# Reading a minibinder's interface with YchJ

How can a small helical protein cover a surface where nonpolar side chains lie among charges and hydrogen-bonding groups? That is the problem posed by this site on the UPF0225 protein YchJ from Nitrosophilus labii. Our binder has 88 residues and serves as the first working design. Structures and outcomes are computed, not measured: each effect reflects how a predicted complex is rated.

Target: MAPDALTLMKSRYCAYATGKVHYIIKTTHPDNSDYTEDTKRWKEDIALFCKNTDFLKLTVLQFIDGKEEAYVTFSAILSSGELKEKSRFLKKDGKWLYVDGEFN

Starting binder: EIEELYEELRFFLAFIREFRAYFERYGLEDIYELLDDIAIDALGDPDETEARLRSIVDAVEVLFEGSPDEEWEELRDLFLEFFRPPRR

Computed backbone of the complex, before any changes:
């Protein structure tokens, strides 16, 4: 498990760039709006996104660390364009998990 | 060059396997498995493009750029030492 939210965010970026769908599911917090115990559709949606998207560059703009809640703002240059997101992470049972994000 | 990107991935795979015990000692098994799987799949795919391999290598390198966590920074320092040329 990732030791902090910044490392978690970067590991999820690697997973998206390489289509490692199970890692993305495993690192998603139950409060995420996409979270479902029936993961078939969720996995298919992630896999399609990874297949159709090239991940070209990641730039971390801000990291706000905390004990139980953290935020990472980044810019990702994708084949579909630039994605800017302020991602929120929560610690659950000692593990950092991705919750949601605000897009700019 | 595409061959240079494959060489980087081979060195990367060798590194994470050499330091597997470090990943396990500090509870980083999930990240170890992710990275090993990424490297194995990329090295074994005959249809990879240069652009795809570059994005994979770049993504992995970003992961090692820094962290507030001391154990992760120690692993990063080991990675940089592993790839340094031998001293004369």
């Amino acid at each position: 498990m990732a030791p902090d939210a910044l490392t978690l965010m970067k590991s999820r970026y690697c997973a998206y760039a390489t289509g490692k769908v199970h890692y993305i599911i495993k690192t998603t917090h139950p409060d995420n709006s996409d979270y479902t115990e029936d993961t078939k559709r969720w996995k298919e949606d992630i896999a399609l996104f990874c297949k159709n998207t090239d991940f070209l560059k990641l730039t971390v703009l801000q990291f706000i660390d905390g004990k139980e809640e953290a935020y990472v703002t980044f810019s990702a240059i994708l084949s579909s364009g630039e994605l800017k997101e302020k991602s929120r992470f929560l610690k659950k049972d000692g593990k950092w998990l991705y919750v949601d994000g605000e897009f700019n | 060059e595409i061959e240079e990107l494959y060489e980087e991935l081979r060195f990367f795979l060798a590194f994470i396997r050499e330091f597997r015990a470090y990943f396990e000692r500090y509870g980083l098994e999930d990240i170890y498995e992710l990275l090993d799987d990424i490297a194995i799949d990329a090295l074994g795919d005959p249809d990879e493009t240069e652009a795809r391999l570059r994005s994979i290598v770049d993504a992995v390198e970003v992961l090692f750029e820094g962290s507030p966590d001391e154990e992760w920074e120690e692993l990063r320092d080991l990675f940089l030492e592993f790839f340094r040329p031998p001293r004369r």

Every swap is in the binder, and each mutant is compared with the current working design.

## Mutant 1

Q: What follows from arginine in place of Ser55 (helix 3) and serine in place of loop residue Asp69?

A: The modelled interface improves, and both swaps are kept. Ser55 only grazes the target, whereas arginine reaches its Leu56 and forms a salt bridge with its Asp54. Ser69 replaces a like-charge encounter with the target's Asp4 by a hydrogen bond. Either could explain the gain, which comes despite binder Arg52 losing a hydrogen bond.

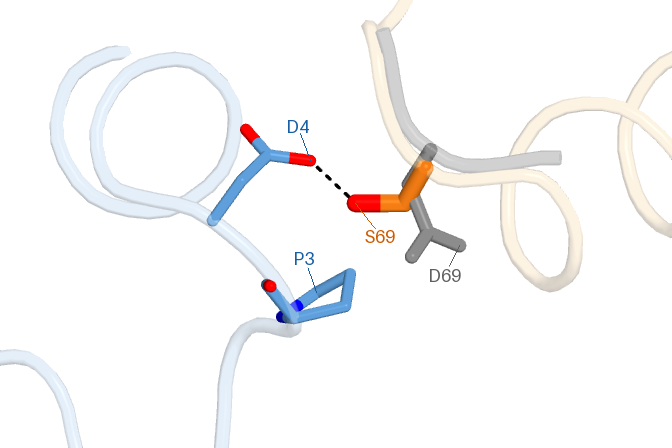
Serine (orange) in place of Asp69 (gray), with target Pro3 and Asp4 (blue). In every panel, a dashed line is a polar contact in that particular model; the text counts only contacts that most of the models share.

## Mutant 2

Q: What about glutamate in place of Ala14 (helix 1) and phenylalanine in place of terminal Arg88?

A: Predicted affinity is about the same. Neither position steadily touches the target, before or after, and neither swap is kept.

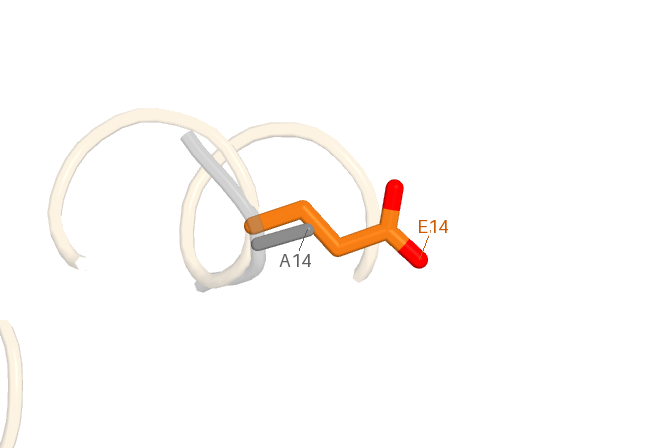
Glutamate in place of Ala14, with no target residue close enough to draw.

## Mutant 3

Q: Suppose we put lysine in place of Asp30 (helix 2) and alanine in place of loop residue Pro68?

A: The modelled interface deteriorates sharply, leaving no reliable pose. Asp30 normally pairs with the target's Lys26, which another lysine could repel. Alanine also removes the ring resting on target Asp4, Leu6 and Phe63.

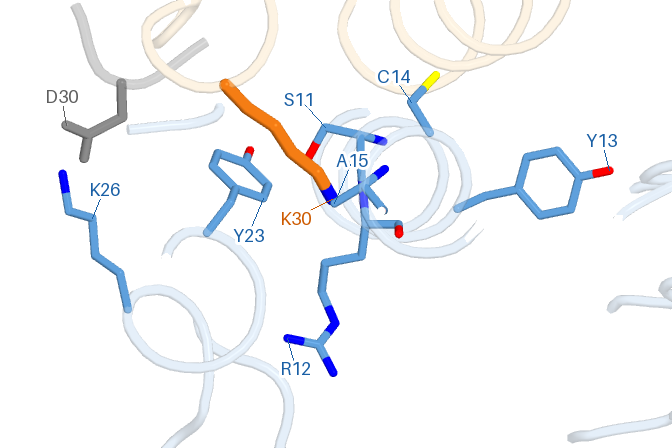
Lysine in place of Asp30, overlaid on the earlier pose near target Tyr23 and Lys26.

## Mutant 4

Q: How does methionine in place of Leu28 (helix 2) fare, with alanine in place of Glu81 (helix 4)?

A: The modelled interface is essentially unchanged, so the working design stays. Methionine, also nonpolar, lies against target Pro3 as leucine does. Position 81 has no lasting contact either way.

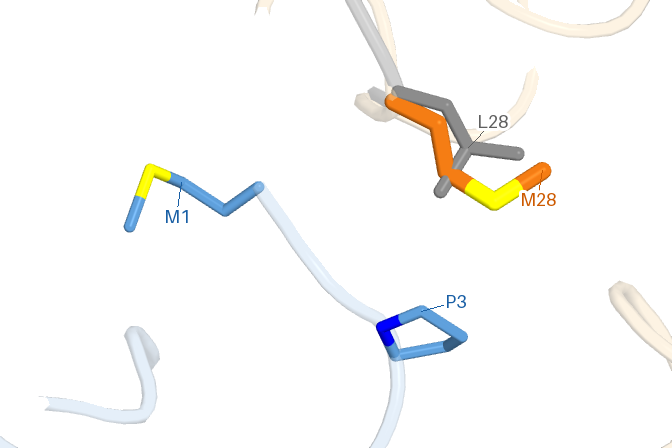
Methionine in place of Leu28, with target Met1 and Pro3.

## Mutant 5

Q: What of lysine in place of Asp30, aspartate in place of Glu33 (helix 2) and tryptophan in place of Pro68?

A: Predicted affinity is far lower, and the binder's position becomes uncertain. Glu33 has no steady contact to lose. Charge reversal opposite target Lys26 is again suspect, but so is replacing the compact proline.

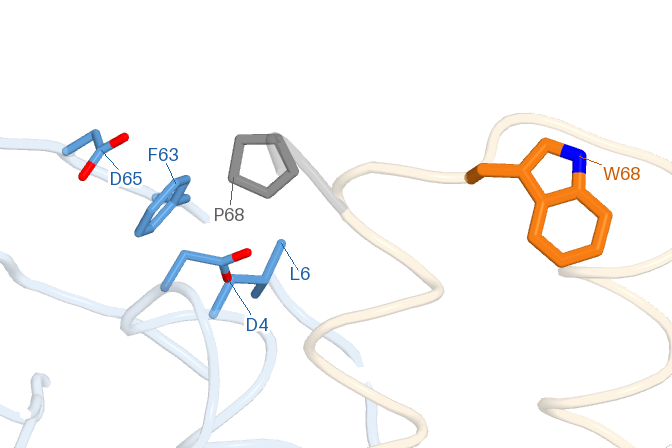
Tryptophan in place of Pro68, overlaid on the earlier pose near target Asp4, Leu6 and Phe63.

## Mutant 6

Q: Now take arginine in place of Leu28, alanine in place of Leu34 (helix 2) and tyrosine in place of Leu63 (helix 3). What happens?

A: These swaps are expected to hurt greatly; no dependable complex emerges. Leu34 covers the target's Ser11, Ala15, Lys20 and Tyr23, and Leu63 its Lys10, Ser11 and Cys14. Alanine may leave a hollow, while tyrosine may crowd its neighbours.

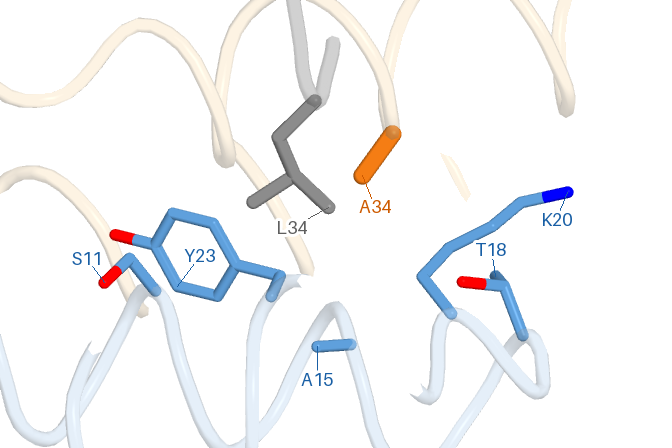
Alanine in place of Leu34, overlaid on the earlier pose near target Ser11, Ala15 and Tyr23.

## Mutant 7

Q: And valine in place of Glu33, asparagine in place of Ile38 (helix 2) and arginine in place of Glu71 (helix 4)?

A: The modelled interface deteriorates severely, with no convincing placement. Of the original residues, only Ile38 makes substantial contact, against target Cys14, Thr18 and Lys20. A polar amide probably suits that packing role poorly.

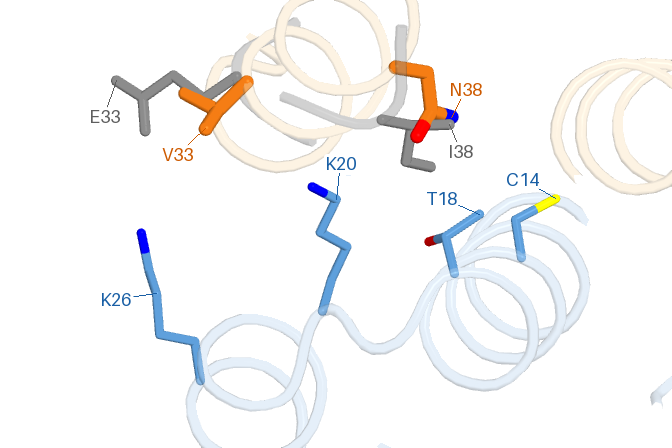
Asparagine in place of Ile38 and valine in place of Glu33, with target Cys14, Thr18, Lys20 and Lys26.

## Mutant 8

Q: What comes of lysine in place of Leu34 and isoleucine in place of Leu63?

A: Predicted affinity drops steeply, and the pose is unresolved. Lysine would bring positive charge beside target Lys20, while isoleucine shifts the branch in the side chain covering target Cys14. Either could spoil the fit.

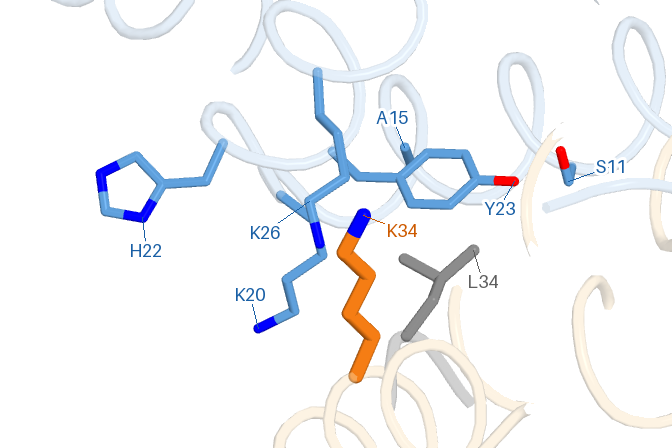
Lysine in place of Leu34, overlaid on the earlier pose near target Lys20 and Tyr23.

## Mutant 9

Q: Consider histidine in place of Tyr26 (helix 1) and methionine in place of Leu28. What is the effect?

A: Predicted affinity holds level, and neither swap is adopted. Position 26 makes no steady target contact, and methionine again preserves the packing against target Pro3.

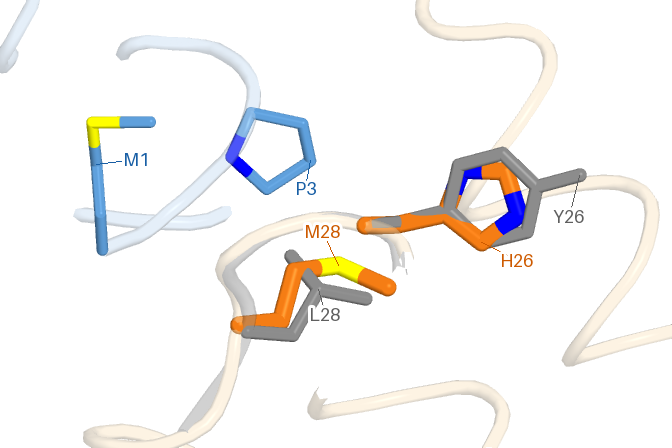
Methionine in place of Leu28 and histidine in place of Tyr26, with target Met1 and Pro3.

## Mutant 10

Q: What about arginine in place of Leu28, proline in place of Leu34 and glutamate in place of Ile56 (helix 3)?

A: The combination is expected to hurt badly, and yields no trustworthy pose. Charges replace the nonpolar groups touching target Pro3 and Thr18, and proline, lacking a backbone NH, may distort helix 2.

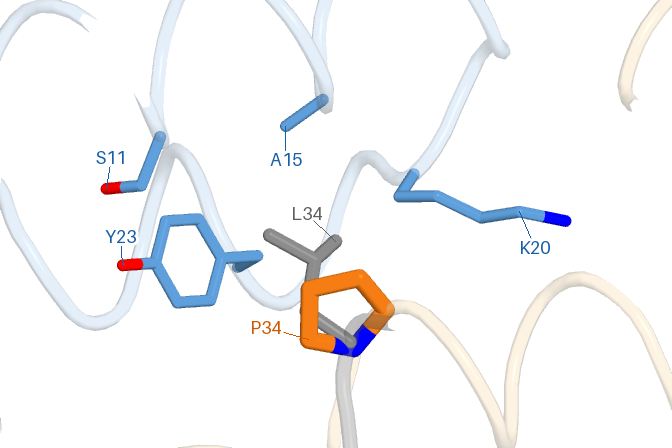
Proline in place of Leu34, overlaid on the earlier pose near target Ala15 and Tyr23.

## Mutant 11

Q: Suppose we use isoleucine in place of Val62 (helix 3), glutamate in place of Leu63 and methionine in place of loop residue Glu65?

A: The modelled interface deteriorates drastically, and docking is uncertain. The original residues all meet target Lys10, Glu65 only faintly. Burying a carboxylate where Leu63 sits is a plausible cause.

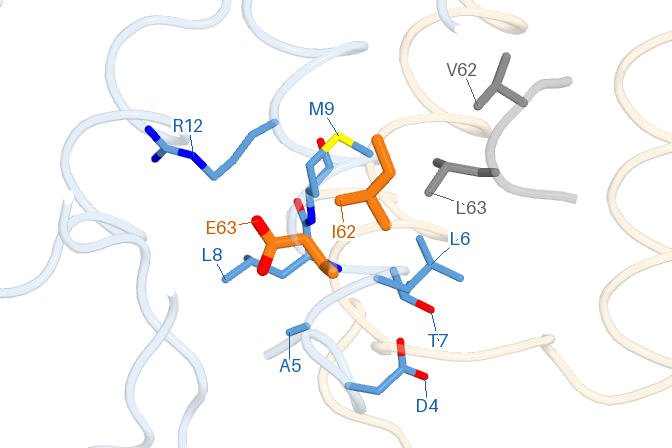
Glutamate in place of Leu63 and isoleucine in place of Val62, overlaid on the earlier pose near target Leu6 and Thr7.

## Mutant 12

Q: How do isoleucine in place of Leu34 and methionine in place of Arg55 perform?

A: Predicted affinity is much lower, with no settled pose. Methionine cannot form the salt bridge to target Asp54. Isoleucine branches nearer the backbone than leucine, so it may fit poorly against target Ala15 and Tyr23.

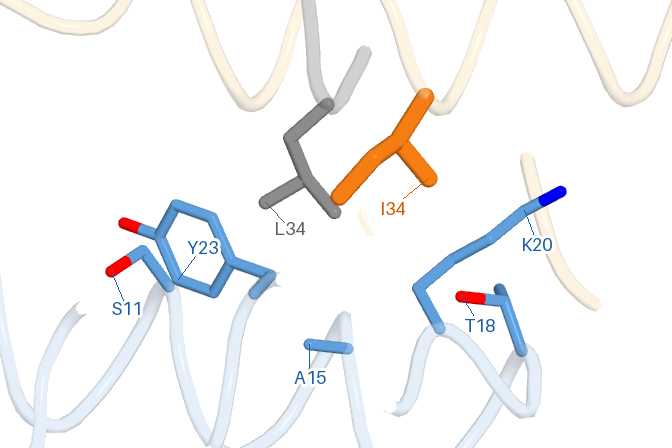
Isoleucine in place of Leu34, with target Ser11, Ala15 and Tyr23.

## Mutant 13

Q: What follows from asparagine in place of Ile31 (helix 2), tryptophan in place of Ile38 and aspartate in place of Ser69?

A: Together they are expected to hurt considerably; the binder cannot be placed reliably. Asparagine makes the contact with target Ala2 polar, tryptophan may be too large beside target Cys14, and aspartate returns negative charge near target Asp4.

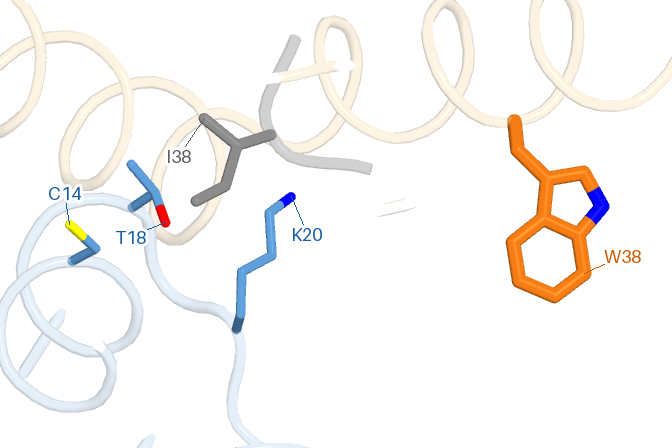
Tryptophan in place of Ile38, overlaid on the earlier pose near target Cys14, Thr18 and Lys20.

## Mutant 14

Q: And glutamate in place of Asp30, valine in place of Ile38 and glutamine in place of Ala59 (helix 3)?

A: The modelled interface deteriorates greatly, leaving the pose in doubt. The first two swaps preserve chemistry but alter reach. Ala59 lies against target Tyr13 and Cys14, where glutamine may lack room.

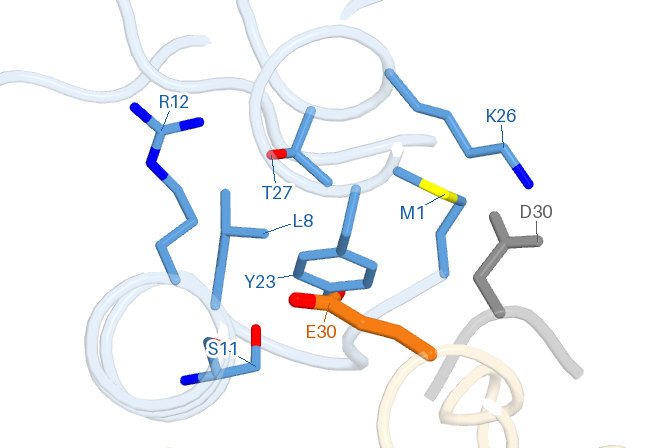
Glutamate in place of Asp30, overlaid on the earlier pose near target Met1 and Lys26.

## Mutant 15

Q: What happens with arginine in place of Leu34 and valine in place of Leu63?

A: Predicted affinity is far lower, and no credible arrangement appears. Both leucines flank target Ser11. Arginine adds charge near target Lys20, and valine may be too short to fill its space.

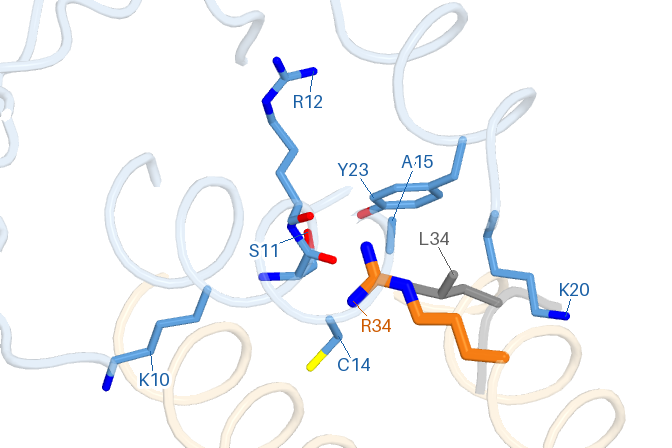
Arginine in place of Leu34, overlaid on the earlier pose near target Ser11, Lys20 and Tyr23.

## Mutant 16

Q: Along helix 3, what about valine in place of Arg55, isoleucine in place of Val60 and glutamine in place of Val62?

A: Predicted affinity is higher, and this becomes the working design. Val62 simply rests on target Lys10; glutamine hydrogen-bonds to it through its own backbone, packs against target Leu58 and bonds to that residue's backbone. Val55 keeps the target Leu56 contact without the salt bridge, and position 60 still just brushes target Cys14.

Elsewhere, binder Arg52 regains its bond to the backbone of target Ala17, while binder Gly66 loses one to target Lys10. Glutamine may drive the gain, but no mutant isolates it.

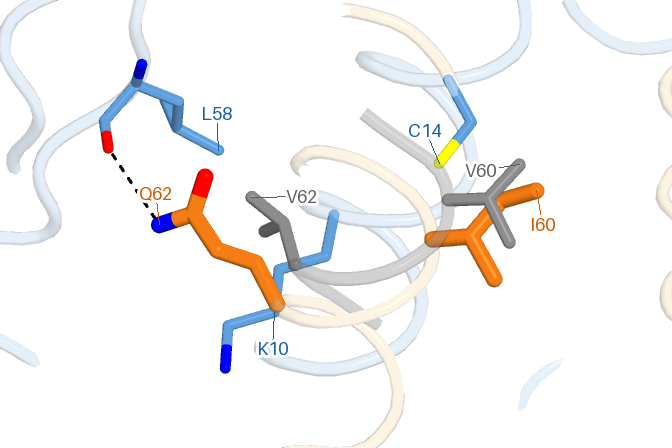
Glutamine in place of Val62 and isoleucine in place of Val60, with target Lys10, Cys14 and Leu58.

## Mutant 17

Q: What of alanine in place of Leu34, leucine in place of Ile38 and arginine in place of Gln62?

A: The modelled interface deteriorates heavily, with no firm pose. The helix 2 swaps reshape the packing around target Lys20, and arginine may disrupt the bond to target Leu58.

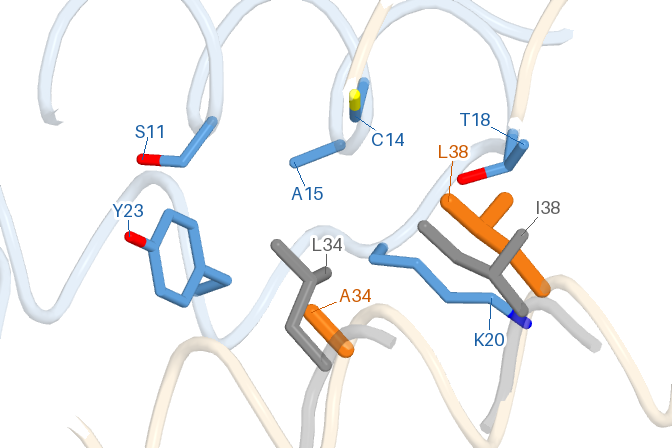
Alanine in place of Leu34 and leucine in place of Ile38, overlaid on the earlier pose near target Cys14, Ala15 and Lys20.

## Mutant 18

Q: Suppose we put serine in place of Arg52 (helix 3), histidine in place of Pro68 and lysine in place of Ser69?

A: This set is expected to hurt substantially. Ser52 loses the bond to target Ala17, and His68 keeps none of proline's contacts. Lys69 touches target Asp4 but forms no salt bridge, and serine's hydrogen bonds to target Pro3 and Asp4 disappear.

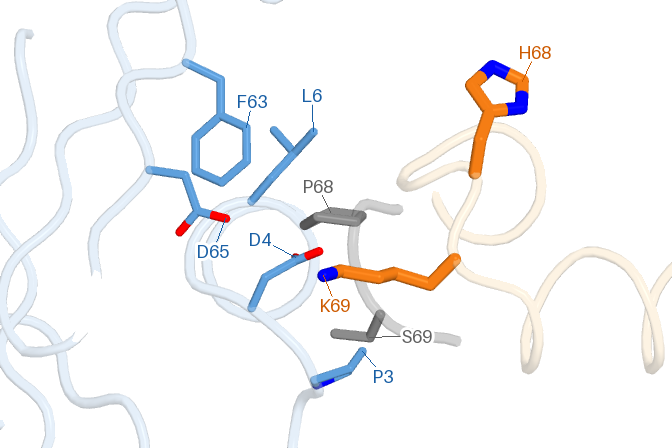
Lysine in place of Ser69 and histidine in place of Pro68, with target Pro3, Asp4, Leu6 and Phe63.

## Mutant 19

Q: How do aspartate in place of loop residue Gly66 and tyrosine in place of Pro68 fare?

A: Predicted affinity is lower. Position 66 stays marginal, and tyrosine retains target Leu6 and Phe63 but loses target Asp4. Binder Ser67 also loses its hydrogen bonds to target Asp4 and Thr7, suggesting that the loop has shifted.

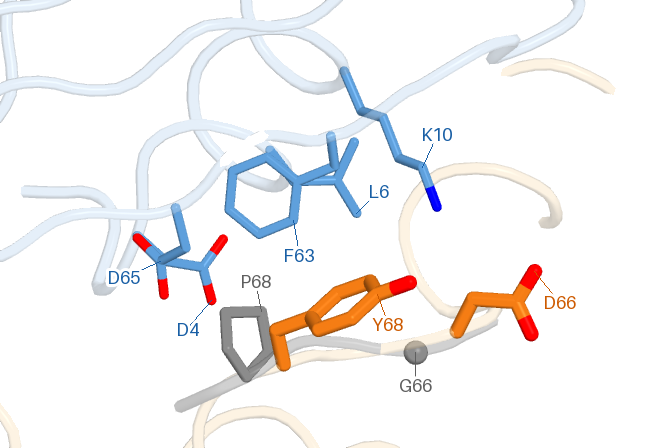
Tyrosine in place of Pro68 and aspartate in place of Gly66, with target Asp4, Leu6, Lys10 and Phe63.

## What the target asks of a binder

Mutant 16 is the best overall, carrying Val55, Ile60, Gln62 and Ser69. Its modelled interface is confident and greatly improved over the start.

Final binder: EIEELYEELRFFLAFIREFRAYFERYGLEDIYELLDDIAIDALGDPDETEARLRVIVDAIEQLFEGSPSEEWEELRDLFLEFFRPPRR

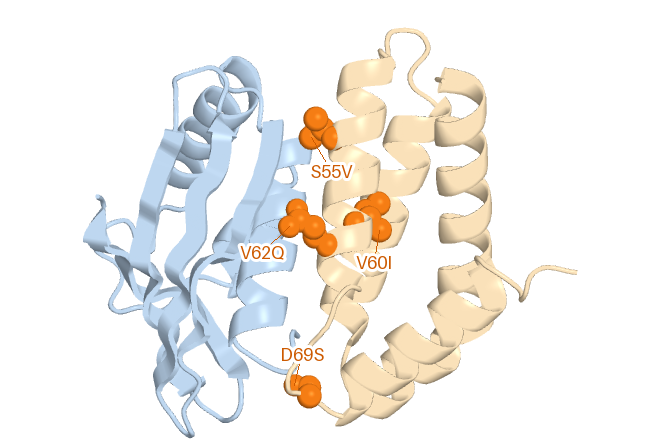
The final complex, with the target pale blue, the binder pale orange and side chains changed from the start as orange spheres.

The predictions favor a closely fitted nonpolar centre: binder Leu34, Ile38, Ile56, Ala59 and Leu63 over the target's helix from Lys10 to Thr18. Around it, binder Asp30 meets target Lys26, Asp37 and Asp41 meet target Lys20, and Arg52 and Gln62 bond to target backbone. The binder's loop appears best with Gly66, Pro68 and small hydrogen-bonding serines at 67 and 69. Position 28 accepts leucine or methionine, and position 55 needs no charge in the final context.

The predictions argue against charge or altered shape in the centre, and against like charges facing target Asp4 or Lys26. Because every mutant combines swaps, these preferences for individual positions remain inferences.